# Design review: a helical minibinder for ribosomal protein uS15

The target was uS15 from Entomoplasmatales, an RNA-binding protein of the small ribosomal subunit. The sequence used may represent one domain of it.

Target sequence: MVSKTQIENIVKEYGANGKDTGRAEVQIAILTQDIQNLTEHLNLHKKDITSRRSLLKKVAQRRHLLNFLLKKDVERYKAVIEKLKIRK

Starting binder, 94 residues: FKRALRAVLPKLEKVRANGRRLPAENKRLIRAAMADLRQGIRDVRAQMREEGASAELRIQLEELQILLLVLKLIVEGEDGQEEIELLIGFIKMD

Backbone model:
């Protein structure tokens, strides 16, 4: 799913100095990868109710963080939005 | 888009209120909410063609597609009350 190497790269790309693993942008990026992985998983394993619920929780968590960034610092919001690698 | 979410919300609230007592009615409500989501997806795609596919529009499209996927899986399977509650919470987040 999300490997330690993927997490390290996300921290480099979205963290302020590679030290901010709790930074909102880092959390948003990790959630985006998780959402993509869970969506792919559910297309293959349609009866996995646990993953279905996890997917919905992660989408809500990401939207919550995005809403907070938009209110706190619109430039950080715009920057993270542009960096997200969402399909299509 | 917010218009689609506003249309979906009352249908999901009724599904929550019905609980497991009215499975046929709940499936009808969920299918109607799916139709609202499909219209929302069409609307967002039209905005992307007209205004350009901004990152925000791509996120909105993804969110509608995920909500539609989950509702489809609930209709095809059993017991989705926890998912209905999660969806209601997501819609009300703003």
């Amino acid at each position: 799913m999300v490997s330690k190497t993927q997490i390290e790269n996300i921290v480099k790309e979205y963290g302020a100095n590679g030290k901010d693993t709790g930074r909102a942008e880092v959390q948003i990026a990790i959630l985006t990868q998780d959402i993509q992985n869970l969506t792919e998983h559910l297309n293959l394993h349609k009866k996995d109710i646990t993953s279905r619920r996890s997917l919905l929780k992660k989408v809500a968590q990401r939207r919550h963080l995005l809403n907070f960034l938009l209110k706190k610092d619109v430039e950080r919001y715009k920057a993270v939005i542009e960096k997200l690698k969402i399909r299509k | 888009f917010k218009r689609a979410l506003r249309a979906v919300l009352p249908k999901l609230e009724k599904v929550r209120a019905n609980g497991r007592r009215l499975p046929a009615e709940n499936k009808r409500l969920i299918r109607a909410a799916m139709a609202d989501l499909r219209q929302g997806i069409r609307d967002v795609r039209a905005q992307m063609r007209e205004e350009g596919a901004s990152a925000e529009l791509r996120i909105q499209l993804e969110e509608l597609q995920i909500l539609l996927l989950v509702l489809k899986l609930i209709v095809e399977g059993e017991d989705g009350q926890e998912e209905i509650e999660l969806l209601i919470g997501f819609i009300k987040m703003d």

The site was mostly helical and mixed basic residues (target Arg52, Arg53, Arg62 and Arg63) with nonpolar ones (target Leu55, Leu56, Val59, Ala60, Ile81 and Ile86). The binder faced it with helices 3 and 4.

Every structure and every effect on binding described here came from computation, not experiment. Each round mutated the parent sequence, meaning the best design up to that point, and mutations were carried forward only where stated.

## The face formed by helices 3 and 4

In round 1, the predicted effect of E62V/L87F on binding, judged against the starting binder, was a large improvement. Binder Val62 kept the glutamate's contact with target Ile86 but lost its salt bridge to target Arg62. Binder Leu87 had rested against target Leu56, whereas Phe87 had no steady partner. These losses did not explain the gain. Both mutations entered the parent sequence.

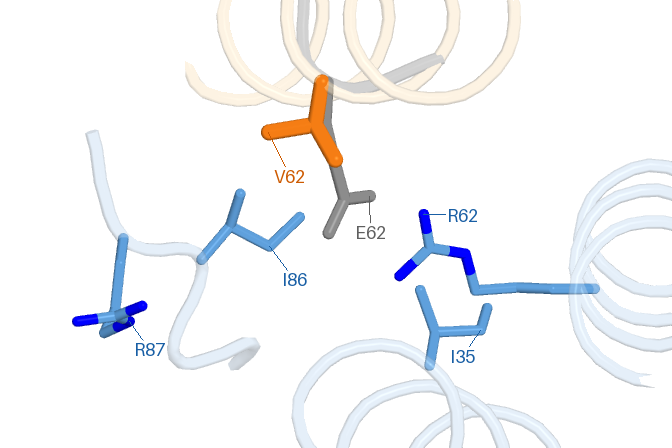
E62V, with the old side chain in gray, the new one in orange, and target Ile35, Arg62, Ile86 and Arg87 in blue. Here and below, any dashes link polar atoms that lie close in one sampled model; the discussion ignores those that don't recur across predictions.

E63Y/L86E, placed in the parent sequence in round 2, shifted predicted binding very unfavorably. Binder Glu63 had paired with target Arg63, and binder Leu86 had lain against target Arg53, Leu56 and Lys57. The variant could not be placed reliably, perhaps because it gave up a charge pair and a nonpolar contact together.

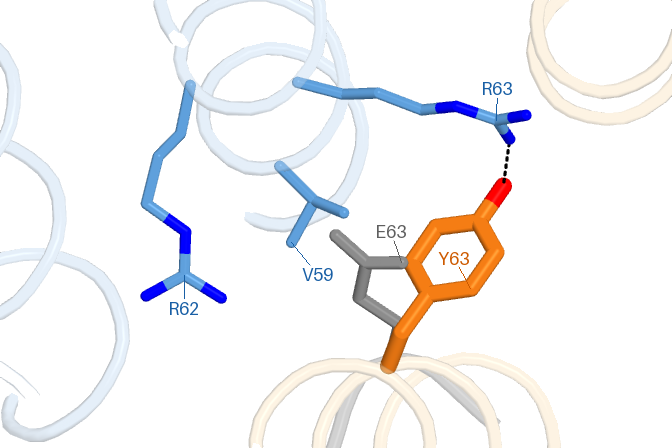
E63Y beside target Val59, Arg62 and Arg63.

Once R58Q/F90H was made in round 3, the binder was expected to grip far more loosely than the parent sequence. Binder Phe90 had covered target Val59, Ala60 and Arg63. In a different binding arrangement, His90 instead met target Leu56 and hydrogen-bonded to target Arg52. Binder Gln58 lost the arginine's glancing contact with target Ile86 and Arg87.

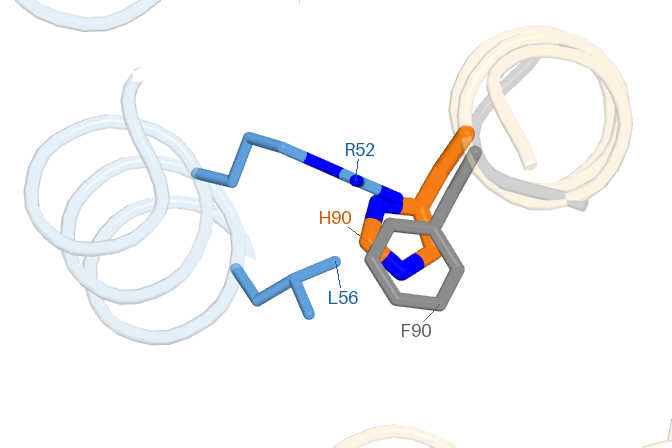
F90H with target Arg52 and Leu56, the old binder superimposed on the new pose.

In round 4, the likely effect of V70I/E82D was that predicted binding became neither stronger nor weaker. Binder Ile70 kept the valine's contact with target Leu56 but not Arg52, and binder Asp82 preserved the salt bridge to target Arg53. Although binder Glu83 lost its bridge to that arginine and its contact with target Leu56, this conservative pair appeared to be tolerated.

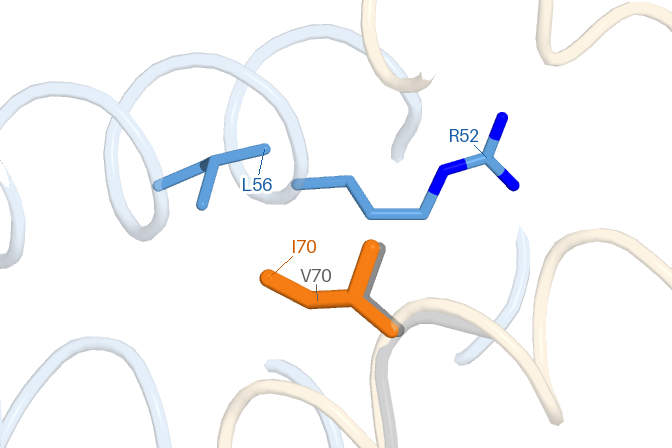
V70I next to target Arg52 and Leu56.

Round 5's I59M/L73V was predicted to leave the binder holding the target much less tightly. Binder Ile59 had nestled against target Ile81 and Ile86, and binder Leu73 against target Lys46 and Arg52. No dependable complex emerged. A more flexible side chain at one end of helix 3 and a shorter one at the other may have spoiled the fit.

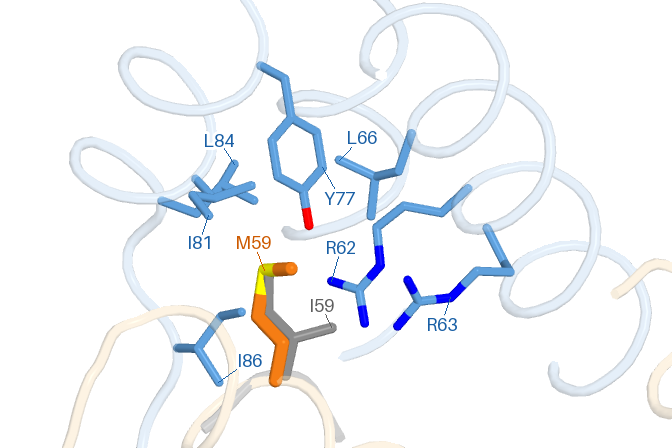
I59M among target Leu66, Tyr77, Ile81, Leu84 and Ile86, the variant superimposed on the earlier pose.

## Around target Arg53 and the neighboring helical surface

In round 6, the computed effect of E82W/E83F was a large reduction in binding relative to the parent sequence. Binder Glu82 had formed a salt bridge with target Arg53, and binder Glu83 with target Arg52 and Arg53. Aromatic rings cannot supply that negative charge, which may be why the variant's placement was uncertain.

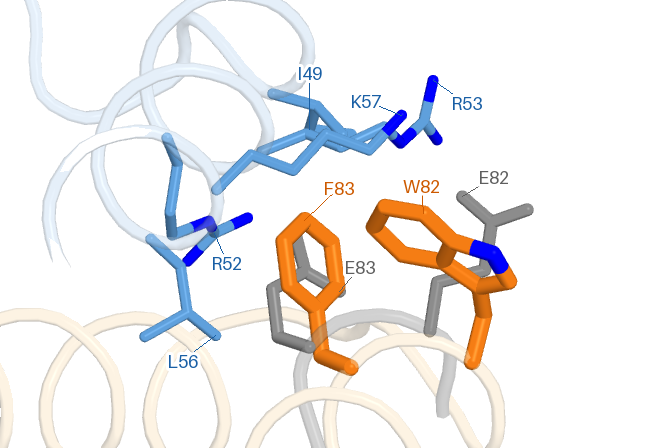
E82W/E83F with target Ile49, Arg52, Arg53, Leu56 and Lys57.

E25D/L69K, introduced in round 7, moved modelled binding sharply in the unfavorable direction. Binder position 25 had no steady contact before or after. Binder Leu69 had only grazed target Thr39 and Asn43, and Lys69 found no lasting partner as the binder adopted another pose. Such faint contacts did little to explain the loss.

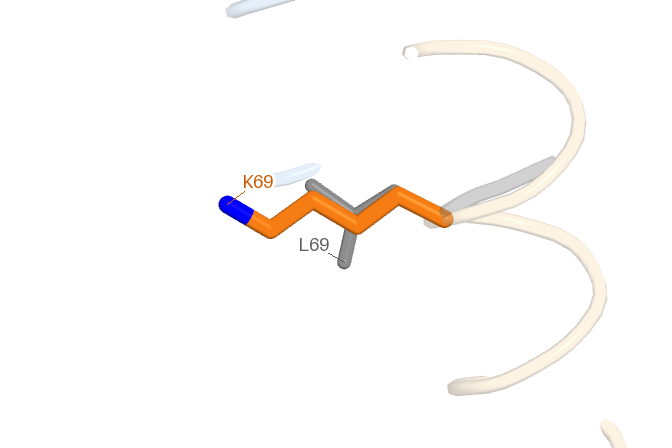
L69K, the old binder superimposed on the new pose, with no target residue near enough to draw.

With E82D/F90W made in round 8, the predicted grip was looser than that of the parent sequence. The binder shifted, and neither new side chain held a steady contact. Binder Glu83 lost its bridge to target Arg53, and binder Asp94 its hydrogen bond to target Asn67. Since E82D had been tolerated in round 4, the bulky tryptophan was the likelier cause, though it was not tested alone.

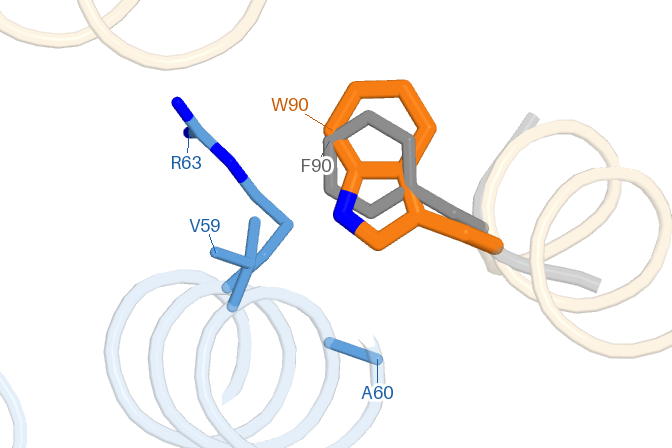
F90W near target Val59, Ala60 and Arg63.

The predicted effect of E82Y/E83Q in round 9 was much weaker binding. The glutamates' salt bridges disappeared, leaving binder Tyr82 brushing target Ile49 and binder Gln83 leaning on target Arg52. Binder Phe87 gained contact with target Leu56, apparently too little to offset the missing charges.

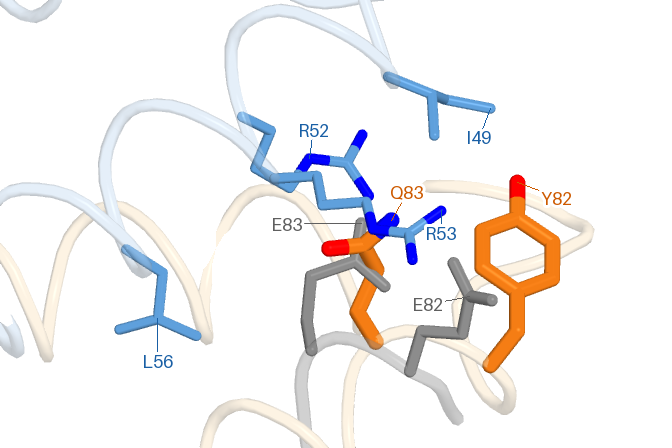
E82Y/E83Q with target Ile49, Arg52, Arg53 and Leu56.

In round 10, L73V/F90D was expected to leave the binder far less tightly bound. Binder Val73 kept the leucine's partners and added target Leu42. Binder Asp90 formed a salt bridge with target Arg63 but no longer reached target Val59, and binder Met93 came away from target Ala60 and Arg63. This suggested that a new charge pair was a poor substitute for nonpolar coverage here.

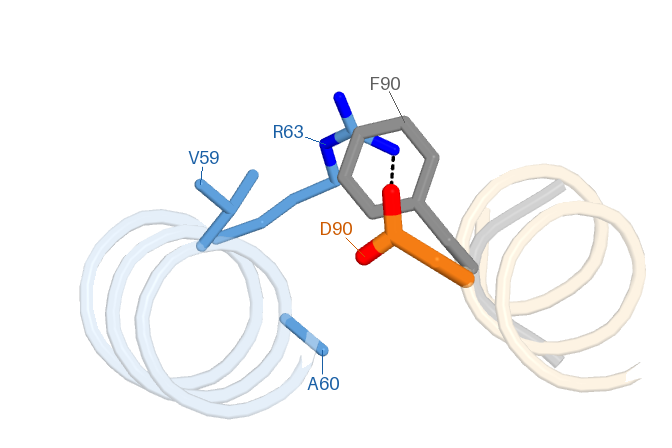
F90D beside target Val59, Ala60 and Arg63.

## The end of helix 3 and the following loop

In round 11, the predicted effect of L69P/E82R, compared with the parent sequence, was a steep reduction in binding. No reliable pose was found. Proline at binder position 69 could have disrupted helix 3, while binder Arg82 put a positive charge where glutamate had paired with target Arg53.

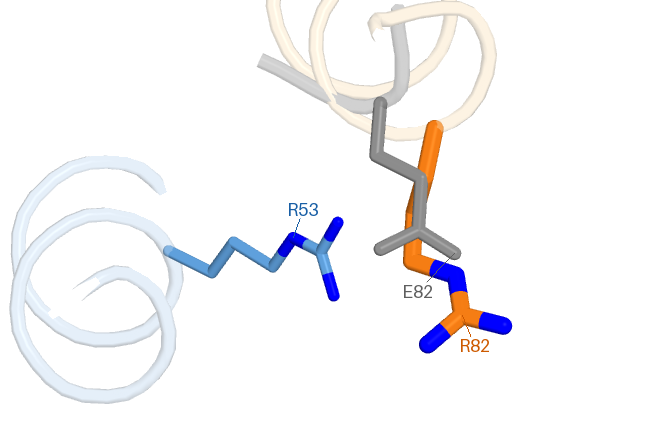
E82R and target Arg53.

L69I/E78D, placed in the parent sequence in round 12, shifted computed binding strongly for the worse. Binder Ile69 lost the leucine's light contacts. As the pose shifted, binder position 78 left target Ile49 and hydrogen-bonded to target Tyr77, and binder Val62 lost target Ile86. Why such modest substitutions moved the binder was unclear.

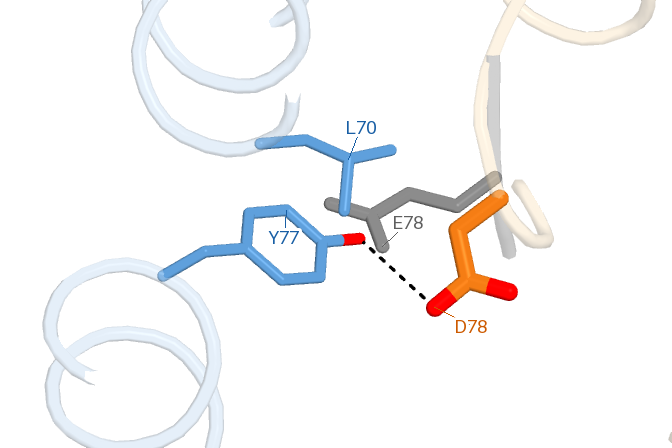
E78D with target Leu70 and Tyr77, the old binder superimposed on the new pose.

Once L69Q/I74D was made in round 13, the binder was expected to hold on much more loosely. Binder Leu69 had skimmed target Thr39 and Asn43, and binder Ile74 target Arg52. The variant had no trustworthy placement. These nonpolar residues may have supported the binder's own structure more than the interface.

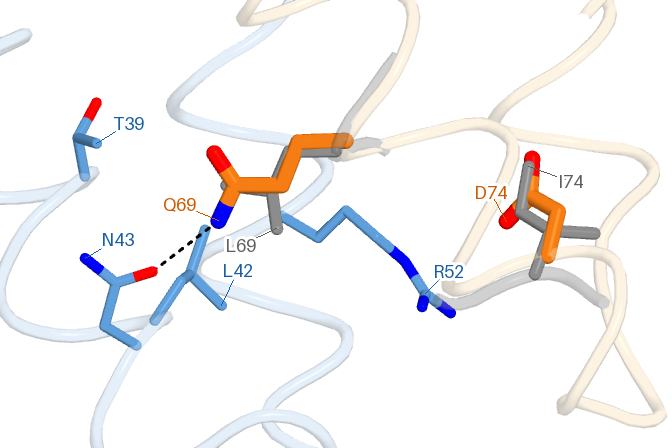
L69Q/I74D near target Thr39, Leu42, Asn43 and Arg52.

In round 14, the modelled result of V70E/I74Q was far weaker binding. Binder Val70 had sat against target Arg52 and Leu56, with binder Ile74 at the arginine's edge. The complex could not be modelled with confidence. Despite the nearby positive charge, burying glutamate beside a leucine may have been costly.

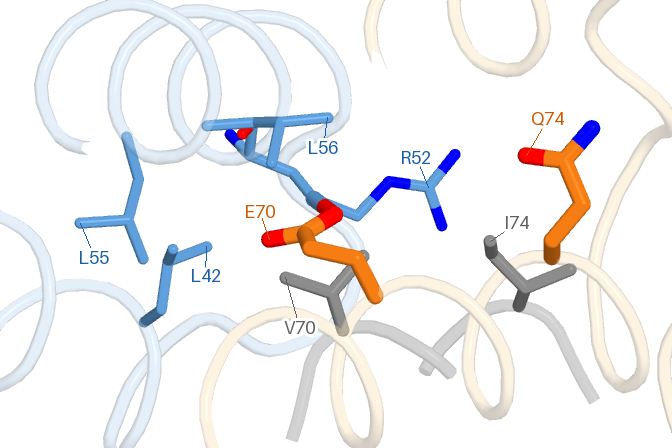
V70E/I74Q with target Leu42, Arg52, Leu55 and Leu56.

## Target Arg62 and the binder's N-terminus

Round 15's F1Y/V62E was predicted to leave the binder bound more tightly than the parent sequence. Binder Glu62 restored the salt bridge to target Arg62 while staying against target Ile86. Binder Tyr1 lightly touched target Arg63, where Phe1 had made no steady contact. The bridge plausibly helped, but neither mutation was isolated, and round 1 had improved despite losing it. Both mutations were carried forward alongside L87F.

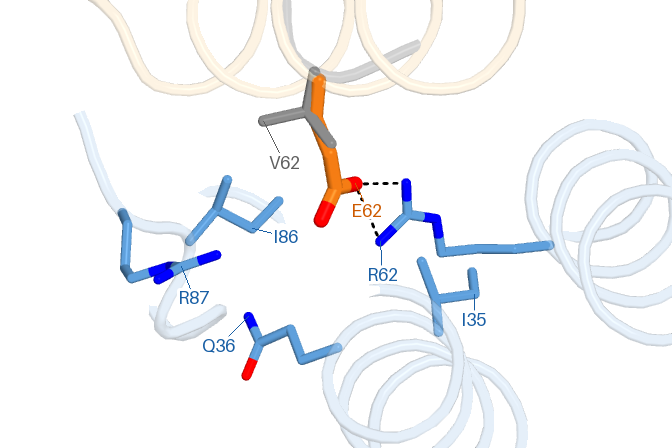
V62E among target Ile35, Gln36, Arg62, Ile86 and Arg87.

## Helix 4 against target Arg52, Arg53 and Lys57

In round 16, the modelled effect of E83R/D94L, judged against the new parent sequence, was a reduction in binding. Binder Arg83 touched target Ile49 but traded the glutamate's salt bridges for a probably repulsive approach to target Arg52. That target residue also lost its contact with binder Leu73 and its backbone hydrogen bond with binder Asp79. Binder Leu94 met target Arg63, whereas the aspartate had grazed target Asn67 and Lys71.

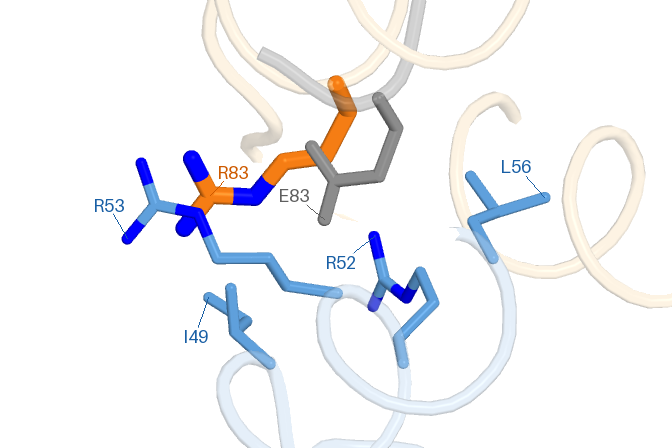
E83R with target Ile49, Arg52, Arg53 and Leu56.

G80K/E83D, introduced in round 17, left predicted binding about where it was. Binder Asp83 no longer reached target Leu56 but kept the salt bridges to target Arg52 and Arg53, suggesting that charge mattered more than length. Binder Lys80 had no steady partner, and the backbone hydrogen bond involving binder Asp79 moved from target Arg52 to Arg53.

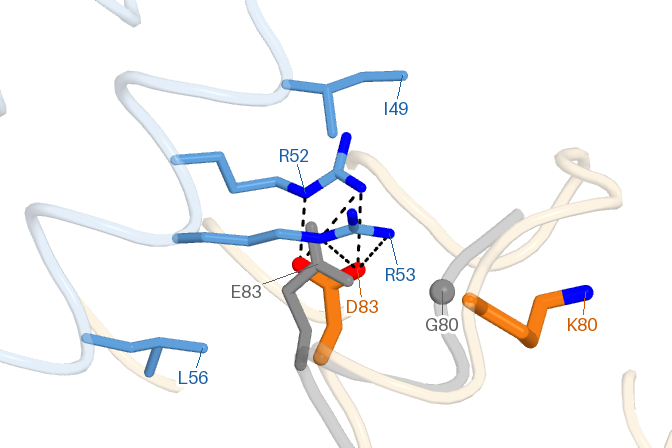
G80K/E83D near target Ile49, Arg52, Arg53 and Leu56.

With R58F/E82Y made in round 18, the expected grip was looser than that of the parent sequence. Binder Tyr82 stayed against target Arg53 and hydrogen-bonded to target Lys57, but the salt bridge was gone. Binder Phe58 reached target Lys88, while binder Ile59 and Glu62 lost target Ile86. Either region could have accounted for the decline.

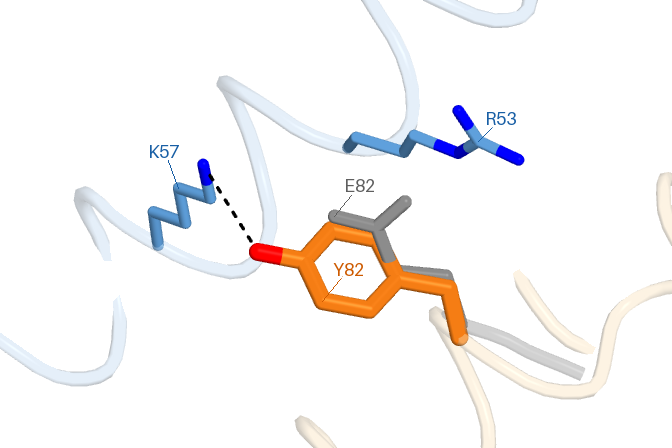
E82Y beside target Arg53 and Lys57.

In round 19, the computed effect of I74K/L86W was much weaker binding. Binder Lys74, like the isoleucine, only brushed target Arg52. Binder Trp86 kept target Leu56 and Lys57 but lost target Arg53, which also lost its bridge to binder Glu83. The hydrogen bond between binder Asp79 and target Arg52 disappeared too, so the large ring may have disturbed this polar network.

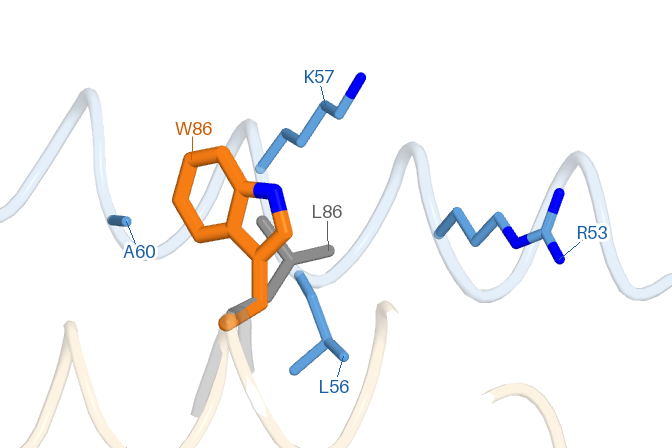
L86W with target Arg53, Leu56, Lys57 and Ala60.

## The whole interface

The best design was the one from round 15: YKRALRAVLPKLEKVRANGRRLPAENKRLIRAAMADLRQGIRDVRAQMREEGASAELRIQLEELQILLLVLKLIVEGEDGQEEIELFIGFIKMD

It had a confidently modelled interface and was predicted to bind far better than the starting binder. Because position 62 had returned to glutamate, it differed only by F1Y/L87F. Neither residue made a firm target contact, so direct contacts left the overall gain largely unexplained.

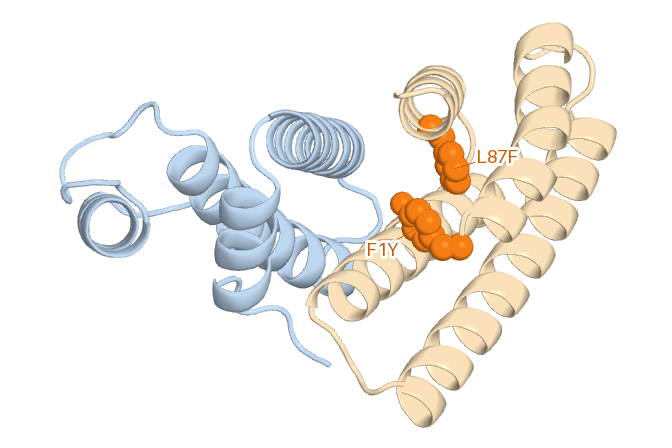
The final complex, with the target in pale blue, the binder in pale orange and side chains that differ from the start as orange spheres.

Mutations always came in pairs, so preferences at single positions remained inferences. Overall, the predictions favored nonpolar contacts flanked by acids facing the target's arginines. On binder helix 3, the aliphatic Ile59, Ile66, Val70 and Leu73 supplied the packing, while Glu56 and Glu63 paired with target Arg63 and binder Glu62 with target Arg62. Binder Glu56 and Ile66 were never varied, nor were the outlying contacts Ala55 and Met93.

On binder helix 4, the predictions favored acids at positions 82 and 83, with aspartate tolerated at either in some combinations, leucine at 86 against target Leu56, and phenylalanine at 90 over target Val59 and Ala60. They disfavored variants with neutral or positive residues at binder positions 82 and 83, charged or oversized ones at 86 and 90, histidine at 90, glutamate at 70 or valine at 73. They also favored leaving binder Leu69 and Ile74 alone, however lightly those residues touched the target.